# Binding a cyanobacterial acylphosphatase with a designed minibinder

The target is an acylphosphatase from Cyanophyceae: MEQIRAVVHGVVQGVGFRYHTRHTAQQLGVKGFVRNQPDGTVEIVAVGTSDQLNSLLDWANQGPVSAQVTKVEVDPHTGSAHFDDFTIER

The starting design is a minibinder of 93 residues: MKLVRKIKAKLAGENWTLEIFKNKKGKYLVDGTPDKENPDDFIILIVKKEKDAIFRIKELKGMPPEFLLDWIEDAKKNKEQFMKAKKQFEKEQ

This is the structural model for those sequences.
Amino acid sequence: MEQIRAVVHGVVQGVGFRYHTRHTAQQLGVKGFVRNQPDGTVEIVAVGTSDQLNSLLDWANQGPVSAQVTKVEVDPHTGSAHFDDFTIER
Amino acid sequence: MKLVRKIKAKLAGENWTLEIFKNKKGKYLVDGTPDKENPDDFIILIVKKEKDAIFRIKELKGMPPEFLLDWIEDAKKNKEQFMKAKKQFEKEQ
Repeated sequence: MEQIRAVVHGVVQGVGFRYHTRHTAQQLGVKGFVRNQPDGTVEIVAVGTSDQLNSLLDWANQGPVSAQVTKVEVDPHTGSAHFDDFTIER
Repeated sequence: MKLVRKIKAKLAGENWTLEIFKNKKGKYLVDGTPDKENPDDFIILIVKKEKDAIFRIKELKGMPPEFLLDWIEDAKKNKEQFMKAKKQFEKEQ
């Protein structure tokens, strides 16, 4: 199991990004959370296998069709909390 | 721009009108507002295909209210960005 923190830039708030991230993560079996940040970005903290996390990141680089993703910054050295599910944080 | 479709829906317990427009660049705008005087809330989505606009509207209609309210609140917090995008869509004629 690995953990990442990703920060998604672009037109990514108000387009259903958090909702679709949760749906995708749950289908992949990824645990963690997604939240909006005050600077207009979306933060994803995710725990899973390398294949699961790569699949989630591949999705996040595109986002839902209503989003415009310009950059995804990833930090593979994020410390971990224990997660039982994938949730939307506020 | 050209009105393609007009949809009435109940979203999070309120009546809304959602309109799909097409511009000359082939893009589609979903422009939603509550059916009340001087509404504050809105939904603005710009997509490349009509089927994506229709799917997004179906998704909004079936969405659990707490997620829909989050979506609407996020849009309001980013209002300038969405209004600018709508104006750009209208100018691409």

The site centres on a target loop running from Gln13 through Gly14 and Val15 to Gly16, where the glycines leave the backbone accessible. Around it the target presents Val11 and Asn36, a helix bearing Arg18, Tyr19, His20 and Arg22, a second loop with Val65 and Ser66, and the C-terminal Ile88 and Arg90. The binder meets this surface mainly with two helices and its fourth strand.

All structures and effects on binding described here come from computational prediction, and none from experiment. Each round makes substitutions in the best design so far, called the template, and is judged against it.

## Round 1: F67Y/A85L

Both positions lie in the binder's second helix. Phe67 rests against the target's Tyr19 and Ile88, while Ala85 makes no consistent contact. Predicted affinity is much higher, and the variant becomes the template.

Tyr67 retains the ring's contacts and adds a hydrogen bond to target Arg22, and the longer Leu85 reaches target Val11. Either the polar bond or the added hydrophobic contact could explain the gain, and this round alone cannot separate them.

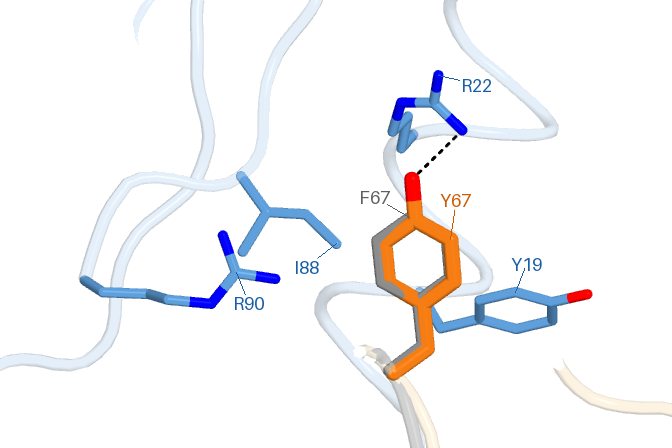
F67Y near target Tyr19, Arg22, Ile88 and Arg90, with the old side chain in gray, the new one in orange and the target's residues in blue. Throughout, dashed lines are the polar contacts of just the one model drawn; the text goes by what most predictions agree on, which may be fewer bonds.

## Round 2: Y67Q

Glutamine replaces the tyrosine that contacts target Tyr19, Ile88 and Arg22. The variant ranks worse and is set aside. Gln67 still touches Tyr19 and hydrogen-bonds to Arg22, but it loses Ile88, which suggests that the bond cannot make up for the broad face of an aromatic ring.

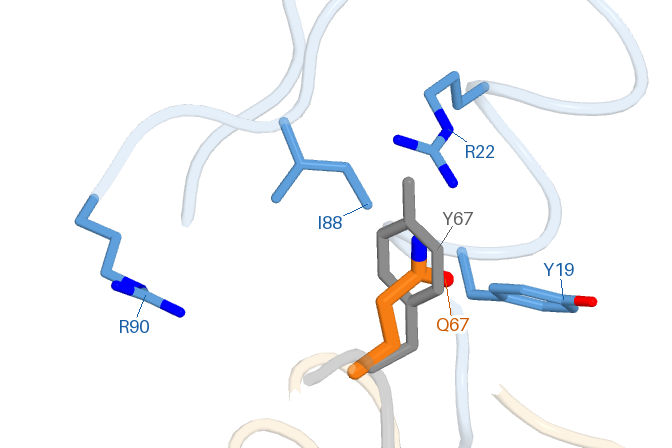
Y67Q beside target Tyr19, Arg22, Ile88 and Arg90.

## Round 3: E59Y/A75G

Glu59, in the binder's first helix, lies against target Tyr19 and His20 and hydrogen-bonds to the latter. Ala75, in the second helix, only grazes target Gly14. The pair scores far below the template.

The model finds no reliable placement for this variant, so its contacts cannot be read. Tyrosine may disrupt the pairing with His20, or glycine may loosen the binder's helix.

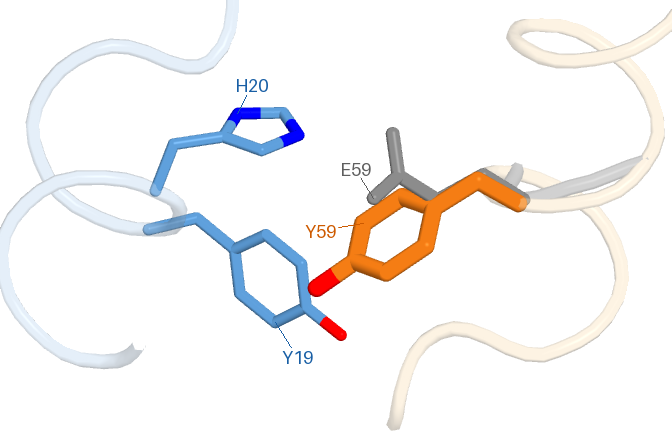
E59Y, with the variant superimposed on the template's pose, beside target Tyr19 and His20.

## Round 4: N78K

Asn78, in the binder's second helix, forms a hydrogen bond with target Gln13. With lysine in its place, the modelled interaction gets much weaker.

Lys78 only brushes the target's Gln13 and Gly40. Elsewhere, binder Arg56 gains a hydrogen bond to target His20, and binder Leu45 loses target Val15. A long, flexible amine is probably a poor stand-in for a short amide that can both donate and accept hydrogen bonds.

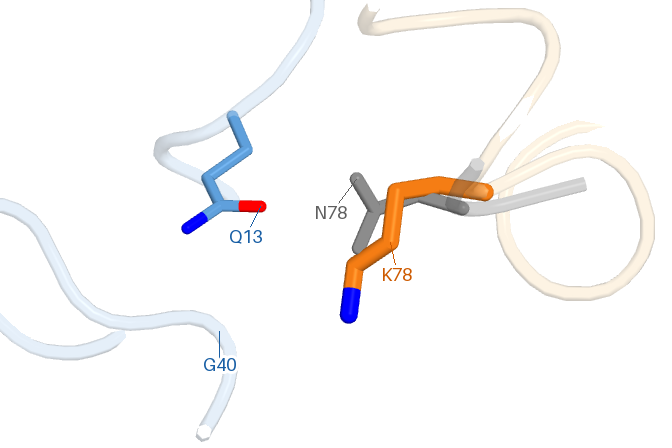
N78K with target Gln13 and Gly40.

## Round 5: F82Y

This substitution adds a hydroxyl to Phe82, a second-helix residue covering target Gly14 and Val15. Predicted affinity is about the same, and the template keeps phenylalanine.

Tyr82 lies against the target's Val11, Gln13 and Gly14 and hydrogen-bonds to the backbone of the last two, but leaves Val15. Binder Arg56 gains bonds to target Ser66 and the Val15 backbone, while binder Glu59 loses target Tyr19. The new bonds may only repay the lost packing and the cost of taking polar groups out of water.

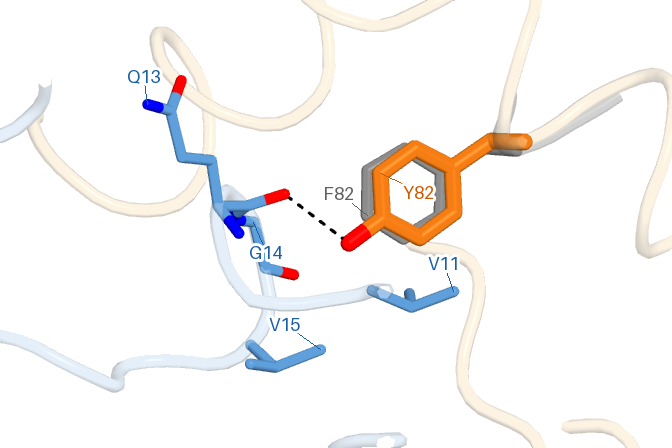
F82Y alongside target Val11, Gln13, Gly14 and Val15.

## Round 6: N78I

Branched, nonpolar isoleucine replaces the asparagine bonded to target Gln13. The design ranks far worse. Ile78 touches Gln13, but its side chain cannot hydrogen-bond, a likely cause of the decline. The binder's Glu59 and Gln81 also lose target Tyr19 and Val11, respectively, although its Arg56 bonds to target His20.

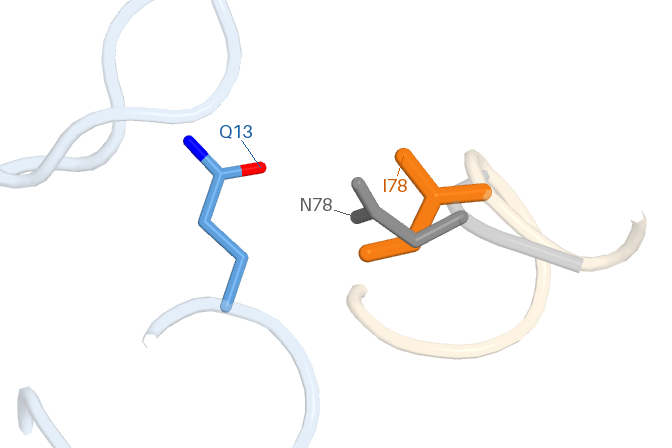
N78I next to target Gln13.

## Round 7: Q81F

Gln81, in the binder's second helix, sits against target Val11. Phenylalanine here is predicted to impair binding severely. No dependable complex emerges, so contacts offer no explanation, though a rigid ring may be too bulky for the space that glutamine occupies.

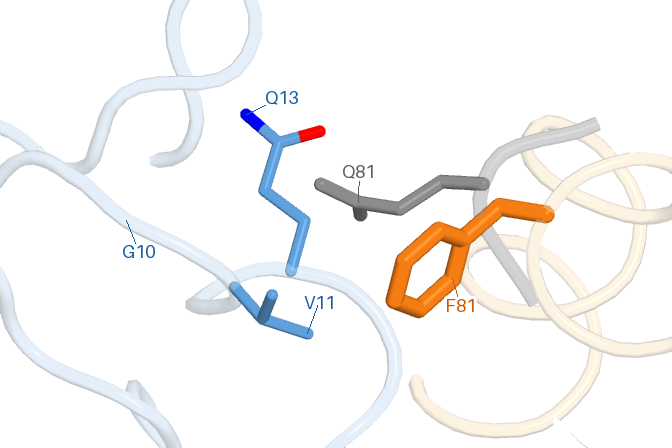
Q81F with target Gly10, Val11 and Gln13.

## Round 8: N78L

Leucine, close to asparagine in shape, now takes over the binder position bonded to target Gln13. Predicted affinity is much lower.

Leu78 contacts Gln13 without a hydrogen bond. As with isoleucine, binder Gln81 loses target Val11 and binder Arg56 bonds to target His20. Lysine, isoleucine and leucine all forfeit the Gln13 bond, which points to that bond as the feature that matters.

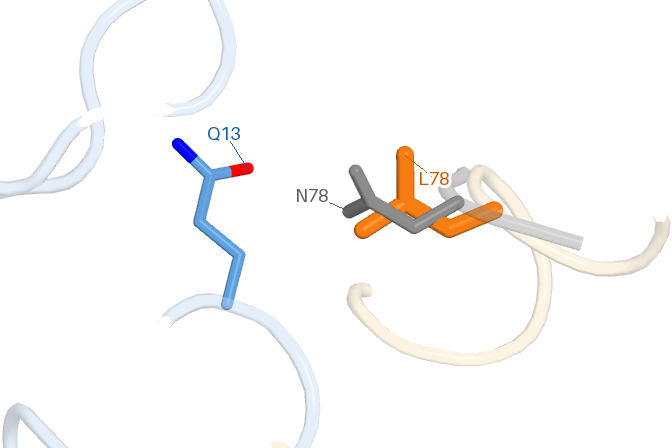
N78L next to target Gln13.

## Round 9: E59V/Y67F/A75V

In the template, Glu59 engages target Tyr19 and His20, Tyr67 meets target Tyr19, Arg22 and Ile88, and Ala75 skims target Gly14. The triple substitution scores far below it.

The binder's placement is too uncertain to assign contacts. Valine at 59 cannot keep the His20 bond, and valine at 75 may crowd the target loop. Round 3 alters the same two positions, but neither round isolates a cause.

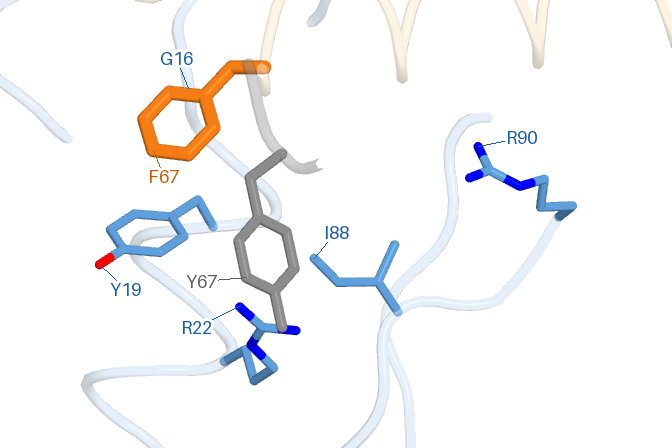
Y67F amid target Gly16, Tyr19, Arg22, Ile88 and Arg90.

## Round 10: L3K/Y67D/F82Q

Leu3, in the binder's first strand, has no lasting target contact. Its Tyr67 spans target Tyr19, Arg22 and Ile88, and its Phe82 covers target Gly14 and Val15. With all three replaced, the modelled interaction gets far weaker.

Lys3 stays out of the interface. Asp67 keeps Tyr19 and forms a salt bridge with Arg22 but loses Ile88, while Gln82 trades packing for a bond to the Gly14 backbone. The binder's Arg56, Asp70 and Asp74 gain polar contacts, yet its Trp71 loses Gly14 and its Leu45 loses Val15. The extra polar links apparently cannot replace the lost packing.

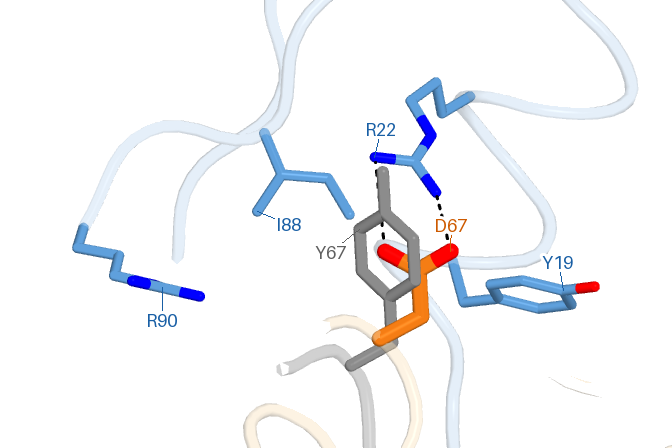
Y67D near target Tyr19, Arg22, Ile88 and Arg90.

## Round 11: Y67F

This time the only change is to remove the hydroxyl of binder Tyr67, which bonds to target Arg22. The variant ranks about level with the template, and tyrosine stays.

Phe67 keeps target Tyr19 and Ile88 without the bond, so the ring appears to be what counts, consistent with the glutamine and aspartate variants. This design also differs from the start only by A85L, which identifies Leu85 as the main source of the gain in round 1.

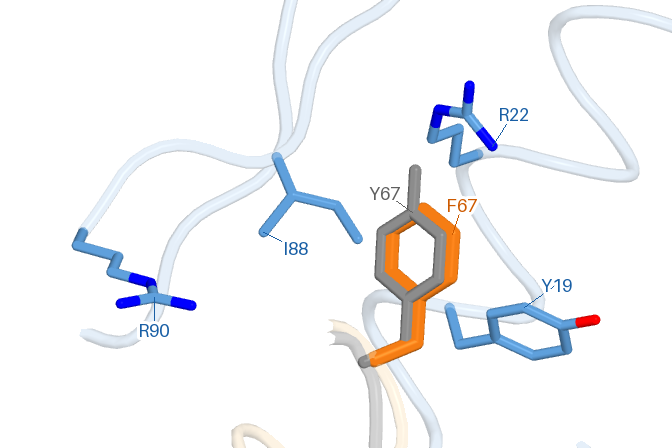
Y67F beside target Tyr19, Arg22, Ile88 and Arg90.

## Round 12: R56M

Arg56, in the binder's first helix, leans on target Val65. Methionine is predicted to improve binding and enters the template.

Met56 contacts both Val65 and Ser66 of the target, although binder Val47 loses Ser66 and binder Glu59 loses target Tyr19. A flexible, uncharged chain plausibly suits this patch because it supplies packing without bringing a charge beside a valine.

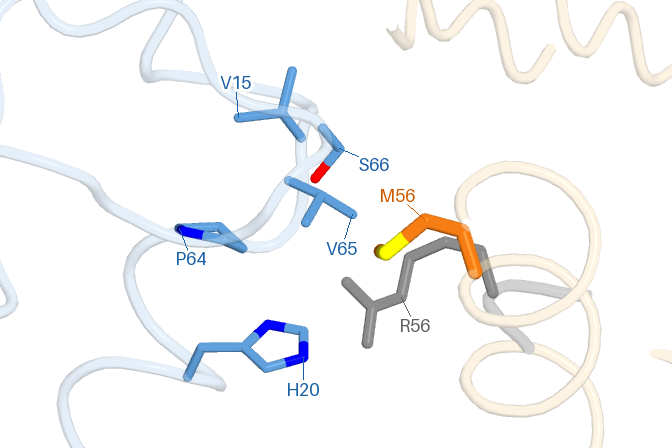
R56M among target Val15, His20, Pro64, Val65 and Ser66.

## Round 13: A75N/F82H

Binder Ala75 lightly touches target Gly14, and in the current template Phe82 covers target Val11, Gly14 and Val15. Predicted affinity is lower with these more polar replacements, and neither is kept.

Asn75 remains marginal, and His82 retains only Gly14, which binder Asp74 now also touches. Losing both valines is a likely cost, though an effect of Asn75 cannot be excluded.

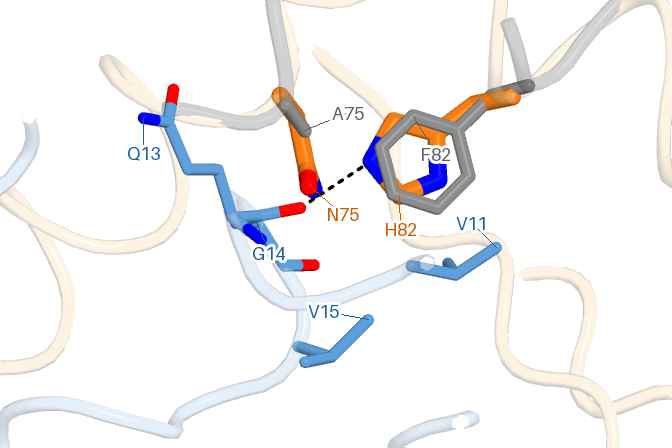
F82H and A75N with target Val11, Gln13, Gly14 and Val15.

## Round 14: L18F/E66I/W71F

Leu18, in the binder's second strand, makes no persistent target contact. In the second helix, Glu66 just reaches target Arg90, while Trp71 lies across target Gly14, Val15 and Gly16 and bonds to the Gly14 backbone. The variant scores above the template, and all three substitutions are carried forward.

Phe18 remains outside the interface. Ile66 settles against Arg90, Phe71 covers the same loop residues without the hydrogen bond, and binder Asp70 gains contact with target Arg18. Isoleucine may exploit the aliphatic part of Arg90, and the smaller ring may fit the loop more easily, but the credit cannot be divided.

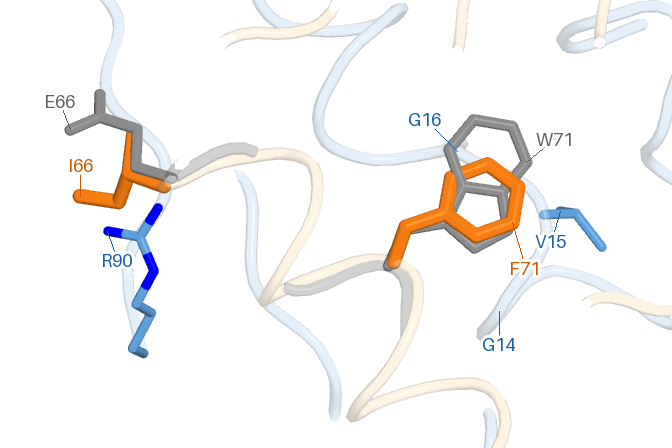
W71F and E66I with target Gly14, Val15, Gly16 and Arg90.

## Round 15: L45W/F82Q

Leu45, in the binder's fourth strand, touches target Val15 and Ser66, and binder Phe82 covers target Val11, Gly14 and Val15. The double substitution ranks far worse.

Trp45 keeps only Ser66, and Gln82 scarcely reaches Gly14. The binder's Met56, Ile66 and Asp70 lose packing contacts, while its Tyr67 gains one and its Asp70 and Asp74 form new polar links. Loss of the ring at 82 fits the declines in rounds 10 and 13, although the bulky tryptophan may also shift the interface.

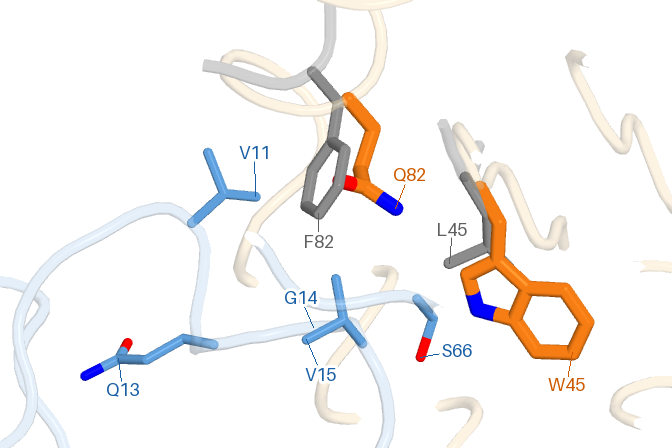
L45W and F82Q with target Val11, Gln13, Gly14, Val15 and Ser66.

## Round 16: D52Y

Asp52, in the binder's first helix, rests on target Val65. Tyrosine leaves predicted affinity essentially unchanged, and the template keeps aspartate. Tyr52 touches the same valine and finds no new partner, suggesting a tolerant position.

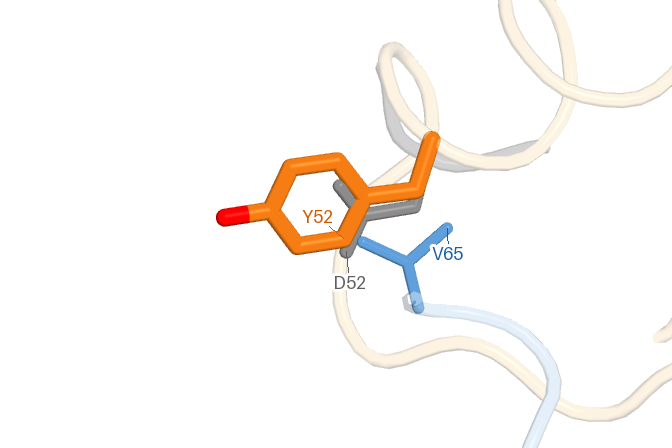
D52Y next to target Val65.

## The final design

The best design is the template from round 14, which carries L18F/R56M/E66I/F67Y/W71F/A85L. It ranks far better than the start, and its interface is predicted with confidence.

Its sequence is: MKLVRKIKAKLAGENWTFEIFKNKKGKYLVDGTPDKENPDDFIILIVKKEKDAIFMIKELKGMPPIYLLDFIEDAKKNKEQFMKLKKQFEKEQ

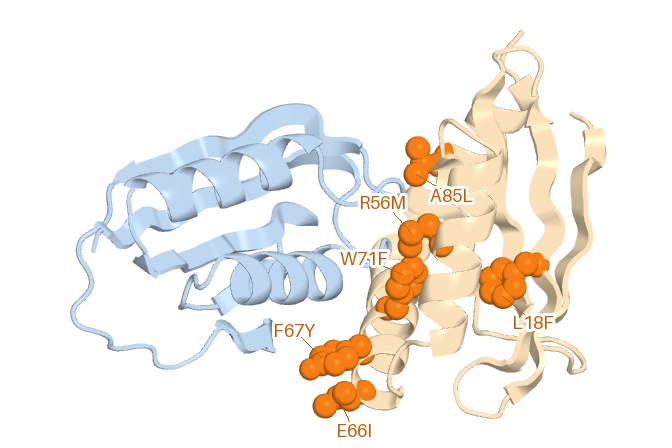
The whole final complex, with the target in pale blue, the binder in pale orange and the side chains that differ from the start as orange spheres.

## What this target wants from a binder

The predictions favor hydrophobic cover along the binder's second helix. Leucine at 85 against target Val11 is the clearest gain. Aromatic rings suit position 71, over target Gly14 to Gly16, and position 67, against target Tyr19 and Ile88. Phenylalanine and tyrosine serve about equally at 67, and also at 82 over target Gly14. Outside this helix, methionine at 56 is preferred to arginine beside target Val65 and Ser66. Ile66 and Phe71 are supported only as part of a combined change.

The favored polar contacts are specific. Binder Asn78, bonded to target Gln13, has the strongest support. The best design also pairs its Glu59, Asp70 and Asp74 with the target's His20, Arg90, and Arg18 and Asn36, respectively, though none of these is tested alone.

The predictions argue against lysine or aliphatic residues at 78, phenylalanine at 81, and smaller polar residues in place of the rings at 67 and, less directly, 82. Changes at 45, 59 and 75 occur only in combinations that rank worse, so leucine, glutamate and alanine remain the cautious choices. Across this site, an added hydrogen bond or salt bridge is not expected to pay when it costs hydrophobic packing.